Nanobody design against ArdA

Target, the antirestriction protein ArdA from Bacteroidaceae (possibly a single domain): MEAKVLSEAKVYVGTYGKYNNGSLSGAWLDLSDYSDKEEFYEACRELHKDEEDAEYMFQDWENVPEGLIGESWISENFFTLRDAVEDLDDTEQEAFFVWCNYKSHD

Starting nanobody (VHH), numbered sequentially like the target: QVQLQESGGGLVQAGGSLRLSCAASGNISSRIHLGWYRQAPGKEREFVAGIQFSSPQYADSVKGRFTISRDNAKNTVYLQMNSLKPEDTAVYYCAAERFSRDEQYWGQGTQVTVSS

A model of the two together, with the target as the first chain:
């Protein structure tokens, strides 16, 4: 587990409407591009602007900690965590992720 | 690396039913898209049904006749095929896919033949 992973977090965003019609159409969005959850959802809306009331389906993701994302939701706490980790130096980030690995394996 | 093994194919008369199984060698996250595809002689492989999380999806040609389901305890996905037609005759393939090219895996296929 490397300290750089949060800056590489990304989510594949589709919609239930497209999925239910047999389509996997969507795109990867890099979470580093967004300051908060609201900006992320604005990008989702632009991506799927062909639907008026899109219901977003997060069909895959990378580098998002367990419990901060699900198939139809993402926690504001991801953005808070990402910002907090970015303020740490390399040594502090390594210690933090070693601690996170220890806690997740207990 | 995931290995997929299809079973349950065979010969059946039109109007009949078959149930295909796809067993995976390893723990398959509910996030991974598990799909059934089929290929008839001289045609391109086509999507039949898929499941991701607990949400099934179907090609129009099989809606209402086929049902996909997943048993996470057995690491297996099923395709219940009812009201079979001769045009359903094909080799049926199971595939596991993340939305990354590096994680796409295919089974070797199972033959389904629907006689009139």
């Amino acid at each position: 587990m490397e300290a750089k992973v949060l800056s590489e977090a990304k989510v594949y965003v589709g919609t239930y409407g497209k999925y239910n019609n047999g389509s996997l159409s969507g795109a990867w969005l890099d979470l580093s591009d967004y300051s908060d959850k609201e900006e992320f959802y604005e990008a989702c809306r632009e991506l799927h602007k062909d639907e008026e009331d899109a219901e977003y389906m997060f069909q895959d993701w990378e580098n998002v900690p367990e419990g901060l994302i699900g198939e139809s939701w993402i926690s504001e706490n991801f953005f808070t965590l990402r910002d907090a980790v970015e303020d740490l130096d390399d040594t502090e980030q390594e210690a933090f992720f070693v601690w996170c690995n220890y806690k997740s394996h207990d | 690396q995931v290995q997929l093994q299809e079973s349950g194919g065979g010969l059946v008369q039109a109007g009949g039913s078959l149930r295909l199984s796809c067993a995976a060698s390893g723990n398959i996250s509910s996030r991974i898209h598990l799909g059934w595809y089929r290929q008839a002689p001289g045609k391109e492989r086509e999507f039949v049904a898929g499941i991701q999380f607990s949400s099934p999806q179907y090609a129009d040609s099989v809606k209402g006749r086929f049902t996909i389901s997943r048993d996470n305890a057995k690491n297996t996905v099923y395709l219940q095929m009812n009201s079979l037609k001769p045009e359903d005759t094909a080799v049926y393939y199971c595939a596991a896919e993340r939305f990354s090219r590096d994680e796409q895996y295919w089974g070797q296929g199972t033959q389904v033949t629907v006689s009139s």

All structures and binding outcomes here are predictions from modeled complexes, not measurements.

Round 1. From what the model says, F53L/S55Y/P56H likely diminishes binding. In the parent sequence, CDR2 residue F53 rests against target M57, Q59 and E71, S55 touches target Y19 and hydrogen-bonds to it through its own backbone, and P56 only grazes target Y19 and N20. The variant has no reliable docked structure. A smaller side chain at 53, added bulk at 55 or a less rigid loop could each be responsible. The parent stays.

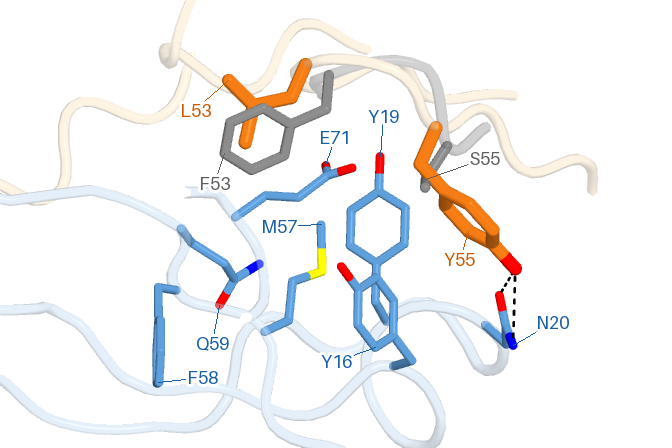
F53L and S55Y near target Y19, M57, Q59 and E71, with old side chains gray, new ones orange and target residues blue. The close-ups each come from a single predicted structure, whose polar contacts are dashed; the text counts only contacts that most of the models share.

Round 2. Evaluated G50A. This binder is predicted to bind more weakly than the parent sequence. G50, in CDR2, makes only marginal contact with target Y19, and the model cannot place the alanine variant with confidence. The contacts do not explain why one added methyl group is costly, and the substitution is dropped.

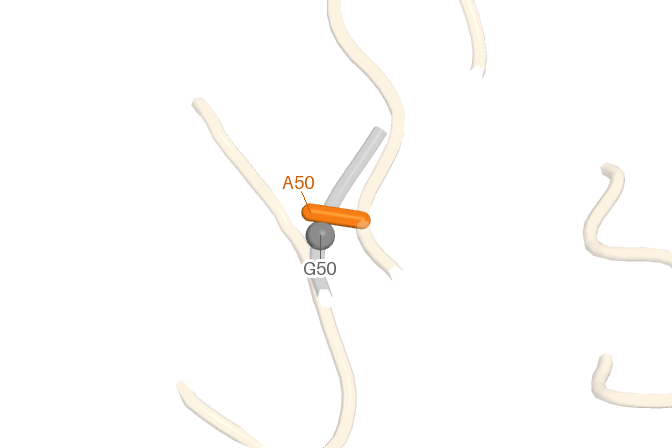
G50A, with no target residue close enough to be drawn.

Round 3. H33I/Q52W/Q57F is likely a major setback for binding. In the parent, H33 of CDR1 lies against target L24. In CDR2, Q52 contacts target Y19, M57 and Q59 and hydrogen-bonds to both the side chain and backbone of Q59, while Q57 bonds to the target's Y19 backbone. No dependable complex emerges. The aromatic replacements are larger and cannot reproduce a glutamine's amide bonding, which may contribute. The parent is kept.

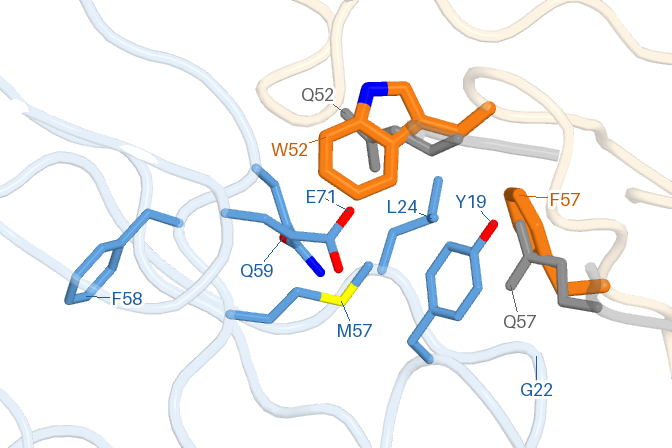
Q52W and Q57F among target Y19, L24, M57 and Q59.

Round 4. Predicted binding of the target after R31K/S55T/F99P improves. In CDR1, K31 keeps the arginine's salt bridge to target D60 and its contacts with target W61, and T55 meets target Y19 as serine did. CDR3 changes more. P99 still touches target L24 and Q59 but gives up the phenylalanine's contacts with Y12 and D60. Its neighbor S100 now sits against target Y12 and W28 and hydrogen-bonds to D60, while binder R98 loses its bonds to target W61 and E62. Proline may shape the loop so that S100 can engage, although no substitution is tested alone. This variant becomes the parent sequence.

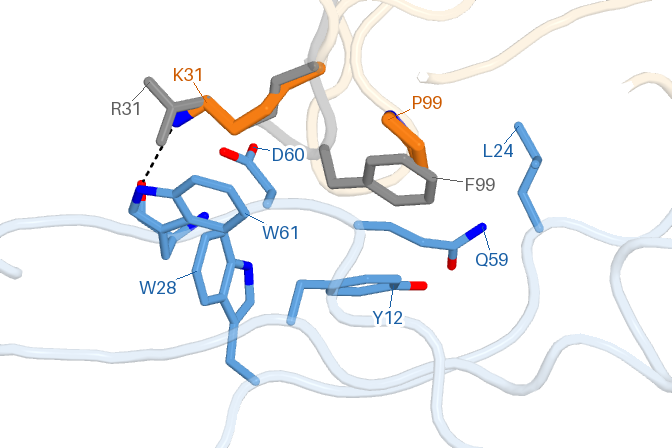
F99P and R31K with target Y12, L24, W28, Q59, D60 and W61.

Round 5. Predicted affinity for the K31I/Q57Y/R98Y variant goes down sharply. The parent's K31 and R98 both form salt bridges with target D60, and Q57 hydrogen-bonds to the backbone of target Y19. The variant's placement is uncertain. Removing both positive charges beside an aspartate is a plausible cause, though the ring at 57 could also interfere. None of the three is kept.

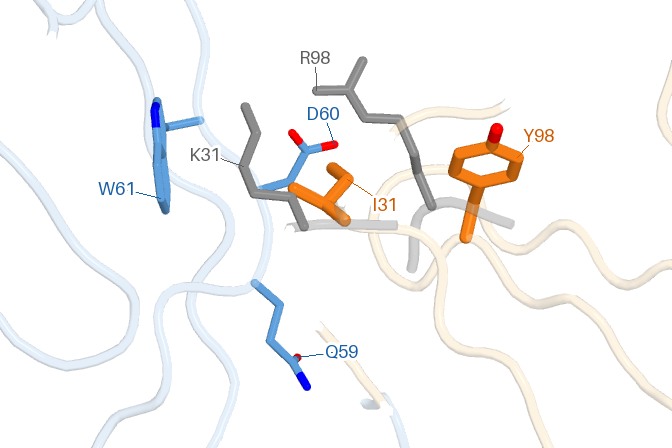
K31I and R98Y beside target Q59, D60 and W61.

Round 6. From what the model says, G50M/E97A/S100N likely diminishes binding greatly. Binder G50 and E97 only brush target Y19 and L24, respectively, whereas S100 fits against target Y12 and W28 while hydrogen-bonding to D60. With no trustworthy structure for the variant, the cause is open, but asparagine may be too large for the space that serine occupies. The parent stands.

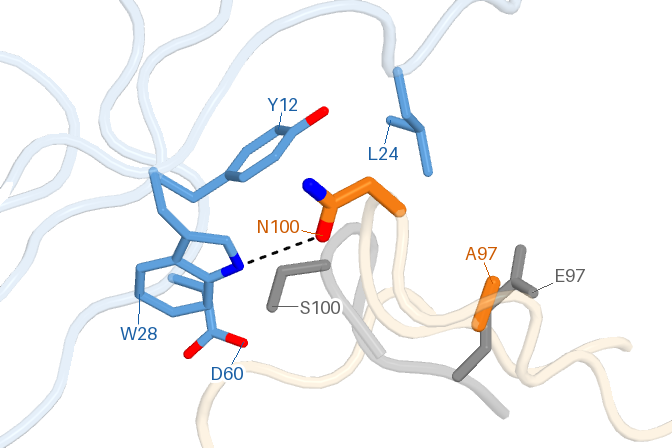
S100N and E97A near target Y12, L24, W28 and D60.

Round 7. Evaluated K31Y/I51T/T55F. This binder is expected to bind far more weakly than the parent sequence. The substitutions remove the charge that K31 offers target D60, make the peripheral CDR2 residue I51 polar, and put a ring where T55 meets target Y19. The model finds no convincing binding mode. Lost charge pairing or crowding near Y19 could account for this, and the parent is unchanged.

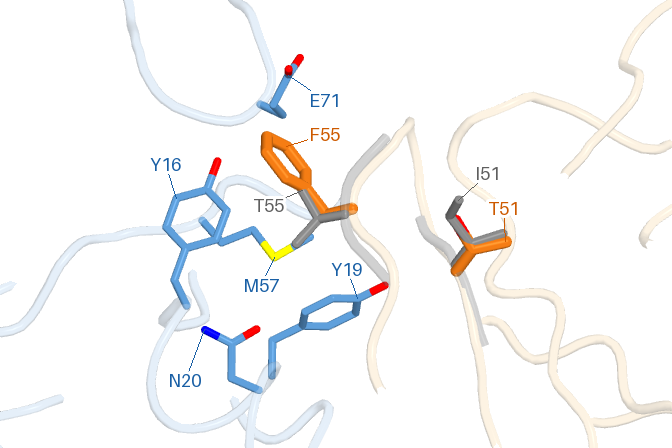
T55F and I51T with target Y16, Y19, N20, M57 and E71.

Round 8. F53W/P56I/S100A is likely a large setback for binding. The parent's F53 lies against target M57, Q59, W61 and E71, and P56 is at the edge of the interface near target Y19 and N20. The variant does not dock reliably. Alanine at 100 lacks the hydroxyl that can bond to target D60, and tryptophan may overfill the site at 53, but these effects cannot be separated. The variant is discarded.

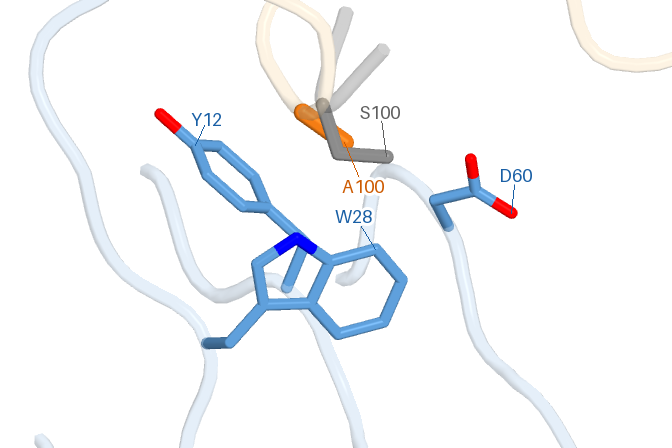
S100A beside target Y12, W28 and D60.

Round 9. Modeled binding of the target after F53V/T55V/P56V deteriorates severely, and no credible complex is obtained. Valine at 53 probably cannot span the target surface from M57 to E71 as phenylalanine does. At 55, next to target Y19, it keeps threonine's shape without the hydroxyl, and at 56 it removes proline's backbone constraint. The parent carries on.

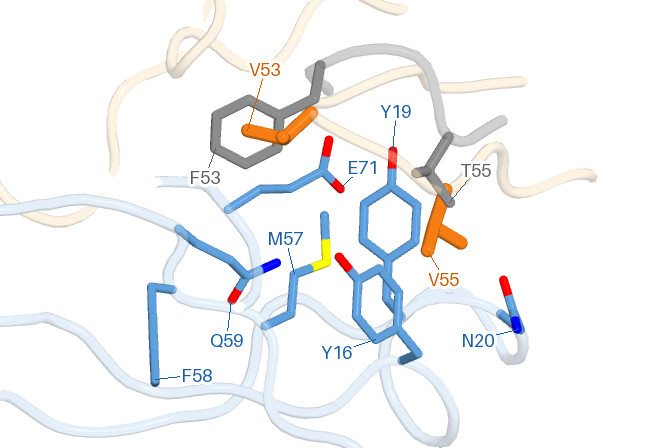
F53V and T55V, with the variant laid onto the parent's pose, near target Y19, M57, Q59 and E71.

Round 10. Predicted affinity for the F53V/T55R/P99I variant falls steeply. Again the ring at 53 is lost, now along with the compact T55 beside target Y19 and the proline against target L24 and Q59. The new contacts are unknown because the model settles on no clear arrangement. F53V is shared with round 9, which makes it a suspect without isolating it. The parent is retained.

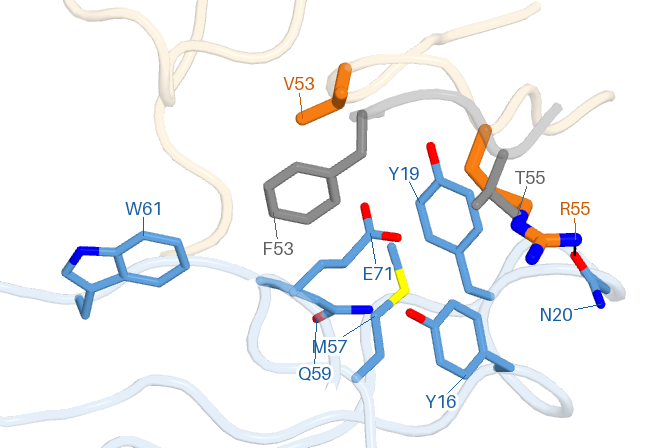
T55R and F53V near target Y19, M57, Q59, W61 and E71.

Round 11. From what the model says, P99N likely weakens binding. In the parent's CDR3, P99 presents a nonpolar ring to target L24 and Q59. The asparagine variant cannot be positioned with confidence. A flexible, polar residue probably suits the leucine less well and may loosen the loop that carries binder S100. Proline stays.

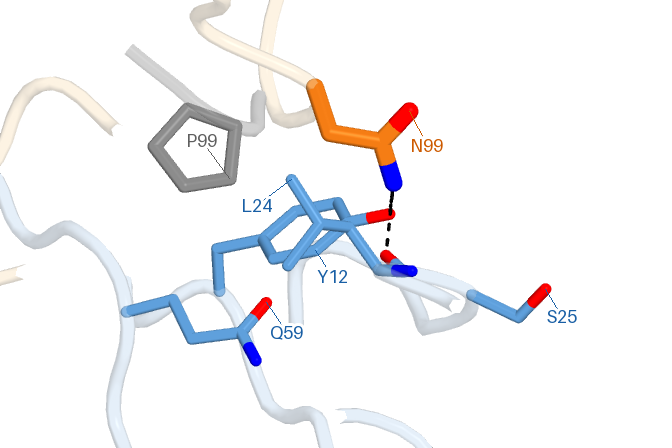
P99N with target Y12, L24, S25 and Q59.

Round 12. Evaluated F53L/E97G/R101L. This binder is predicted to bind much more weakly than the parent sequence. Besides shrinking F53, it removes the E97 side chain near target L24 and the CDR3 charge, R101, that pairs with target D60 and E62. The resulting complex is too uncertain to interpret. Leucine is a poor chemical match for that acidic patch, but any of the three could contribute, and none is adopted.

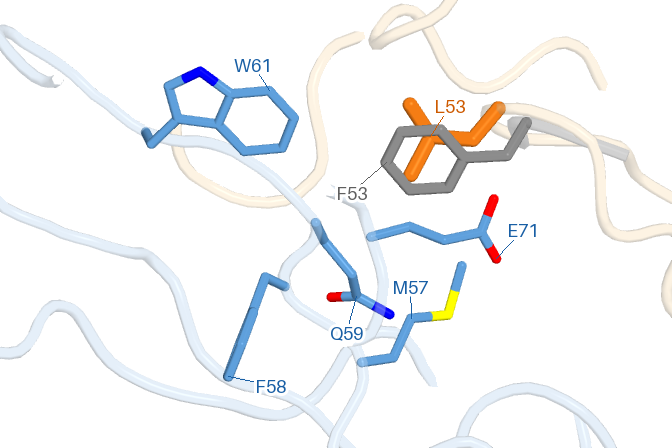
F53L beside target M57, F58, Q59, W61 and E71.

Round 13. F53I is likely a setback for binding. Isoleucine still touches target W61 and E71 but no longer reaches M57 or Q59. Binder Q52 loses a hydrogen bond to target Q59, and K31, though now resting against target D60, loses its salt bridge there and its bond to the W61 backbone. New hydrogen bonds from binder S54 and T55 to target E71 apparently do not compensate. This single substitution suggests that the phenyl ring both covers the surface and holds neighboring polar contacts in place. F53 stays.

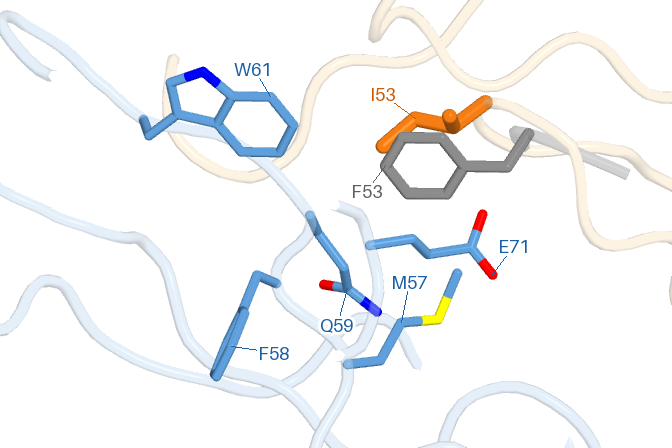
F53I beside target M57, F58, Q59, W61 and E71.

Round 14. Computed binding of the target after Q57A improves greatly. The glutamine's hydrogen bond to the target Y19 backbone disappears, and alanine sits against both Y19 and N20. Elsewhere, binder H33 gains contact with target Y19, K31 settles against target D60, and T55 hydrogen-bonds to target E71, while R101 loses its salt bridges to target D60 and E62. A short side chain probably lets the binder seat more closely around this helical part of the target, which seems worth more than the lost bonds. Q57A enters the parent sequence.

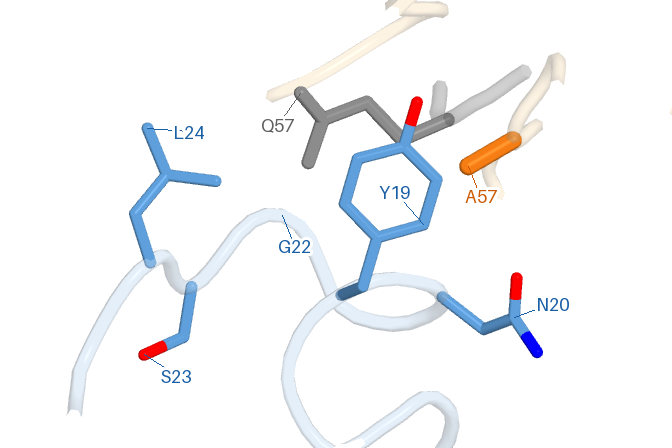
Q57A near target Y19, N20, G22, S23 and L24.

Round 15. Predicted affinity for the L34M/Q52M/F53L variant goes down substantially. Position 34 in CDR1 makes no persistent target contact with either side chain. M52 keeps the glutamine's nonpolar contacts and its backbone bond to target Y19, and adds target L24, but loses the hydrogen bonds to Q59. L53 retains only target E71. In CDR3, E97 leaves target L24 and P99 leaves target Y12 and Q59, although S100 gains a backbone bond to target W28 and R101 regains target E62. A weaker hold on the strand bearing M57 and Q59 is the likely explanation. The parent is kept.

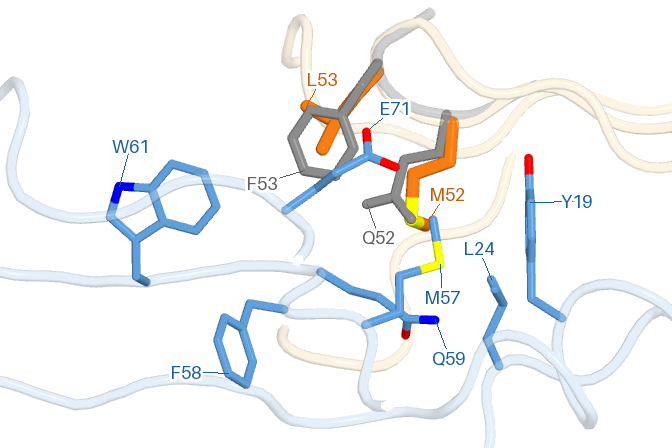
Q52M and F53L among target Y19, L24, M57, Q59, W61 and E71.

Round 16. From what the model says, H33L/G50I/R98Q likely enhances binding. L33 covers target Y19 and L24 as histidine did, but is wholly nonpolar, and I50 makes firm contact with Y19, which glycine hardly reached. Q98 trades the arginine's salt bridge with target D60 for a hydrogen bond. Binder R101 again pairs with target D60 and E62, and the S100 backbone bonds to target W28, while K31 loses its bond to the target W61 backbone and P99 leaves target Y12. Better hydrophobic enclosure of Y19 may drive the gain, but no substitution is isolated. Given round 2, the effect of filling position 50 may depend on the side chain or its neighbors. All three are carried forward.

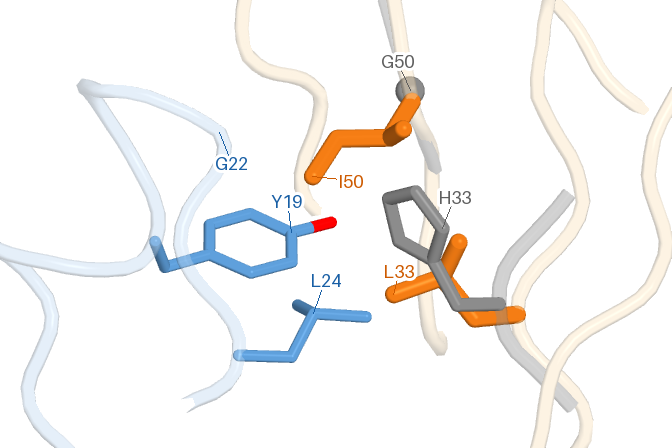
H33L and G50I against target Y19, G22 and L24.

The best design is the round 16 variant, which carries R31K/H33L/G50I/S55T/Q57A/R98Q/F99P. Its modeled interface is confident, and it is predicted to bind far better than the starting nanobody.

Final sequence: QVQLQESGGGLVQAGGSLRLSCAASGNISSKILLGWYRQAPGKEREFVAIIQFSTPAYADSVKGRFTISRDNAKNTVYLQMNSLKPEDTAVYYCAAEQPSRDEQYWGQGTQVTVSS

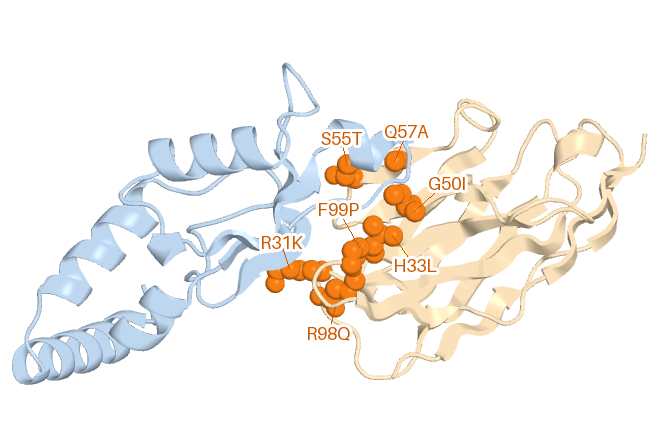
The final complex, with the target pale blue, the binder pale orange and side chains that differ from the start as orange spheres.

The predictions favor a binder that surrounds target Y19 and L24 with nonpolar side chains, here L33, I50 and A57, with framework F47 against target N21 and G22. A small residue at 57 gives the clearest gain. Along the target's M57–W61 strand, they favor Q52 for hydrogen bonds to Q59 and F53 for broad aromatic contact, with a compact hydroxyl-bearing T55 reaching toward target E71. In CDR3 they favor proline at 99 against target L24, followed by a small polar S100 that meets target Y12, W28 and D60. The target's acidic D60 and E62 are matched by binder K31 and R101, while position 98 can be a neutral hydrogen-bond donor.

The predictions disfavor replacing F53 with an aliphatic residue or P99 with asparagine, and alanine at 50 fares poorly in the starting design. Bulky residues at 55 or 57, hydrophobic replacements for Q52 and loss of the charge at 31 also appear best avoided, although that evidence comes only from combined substitutions.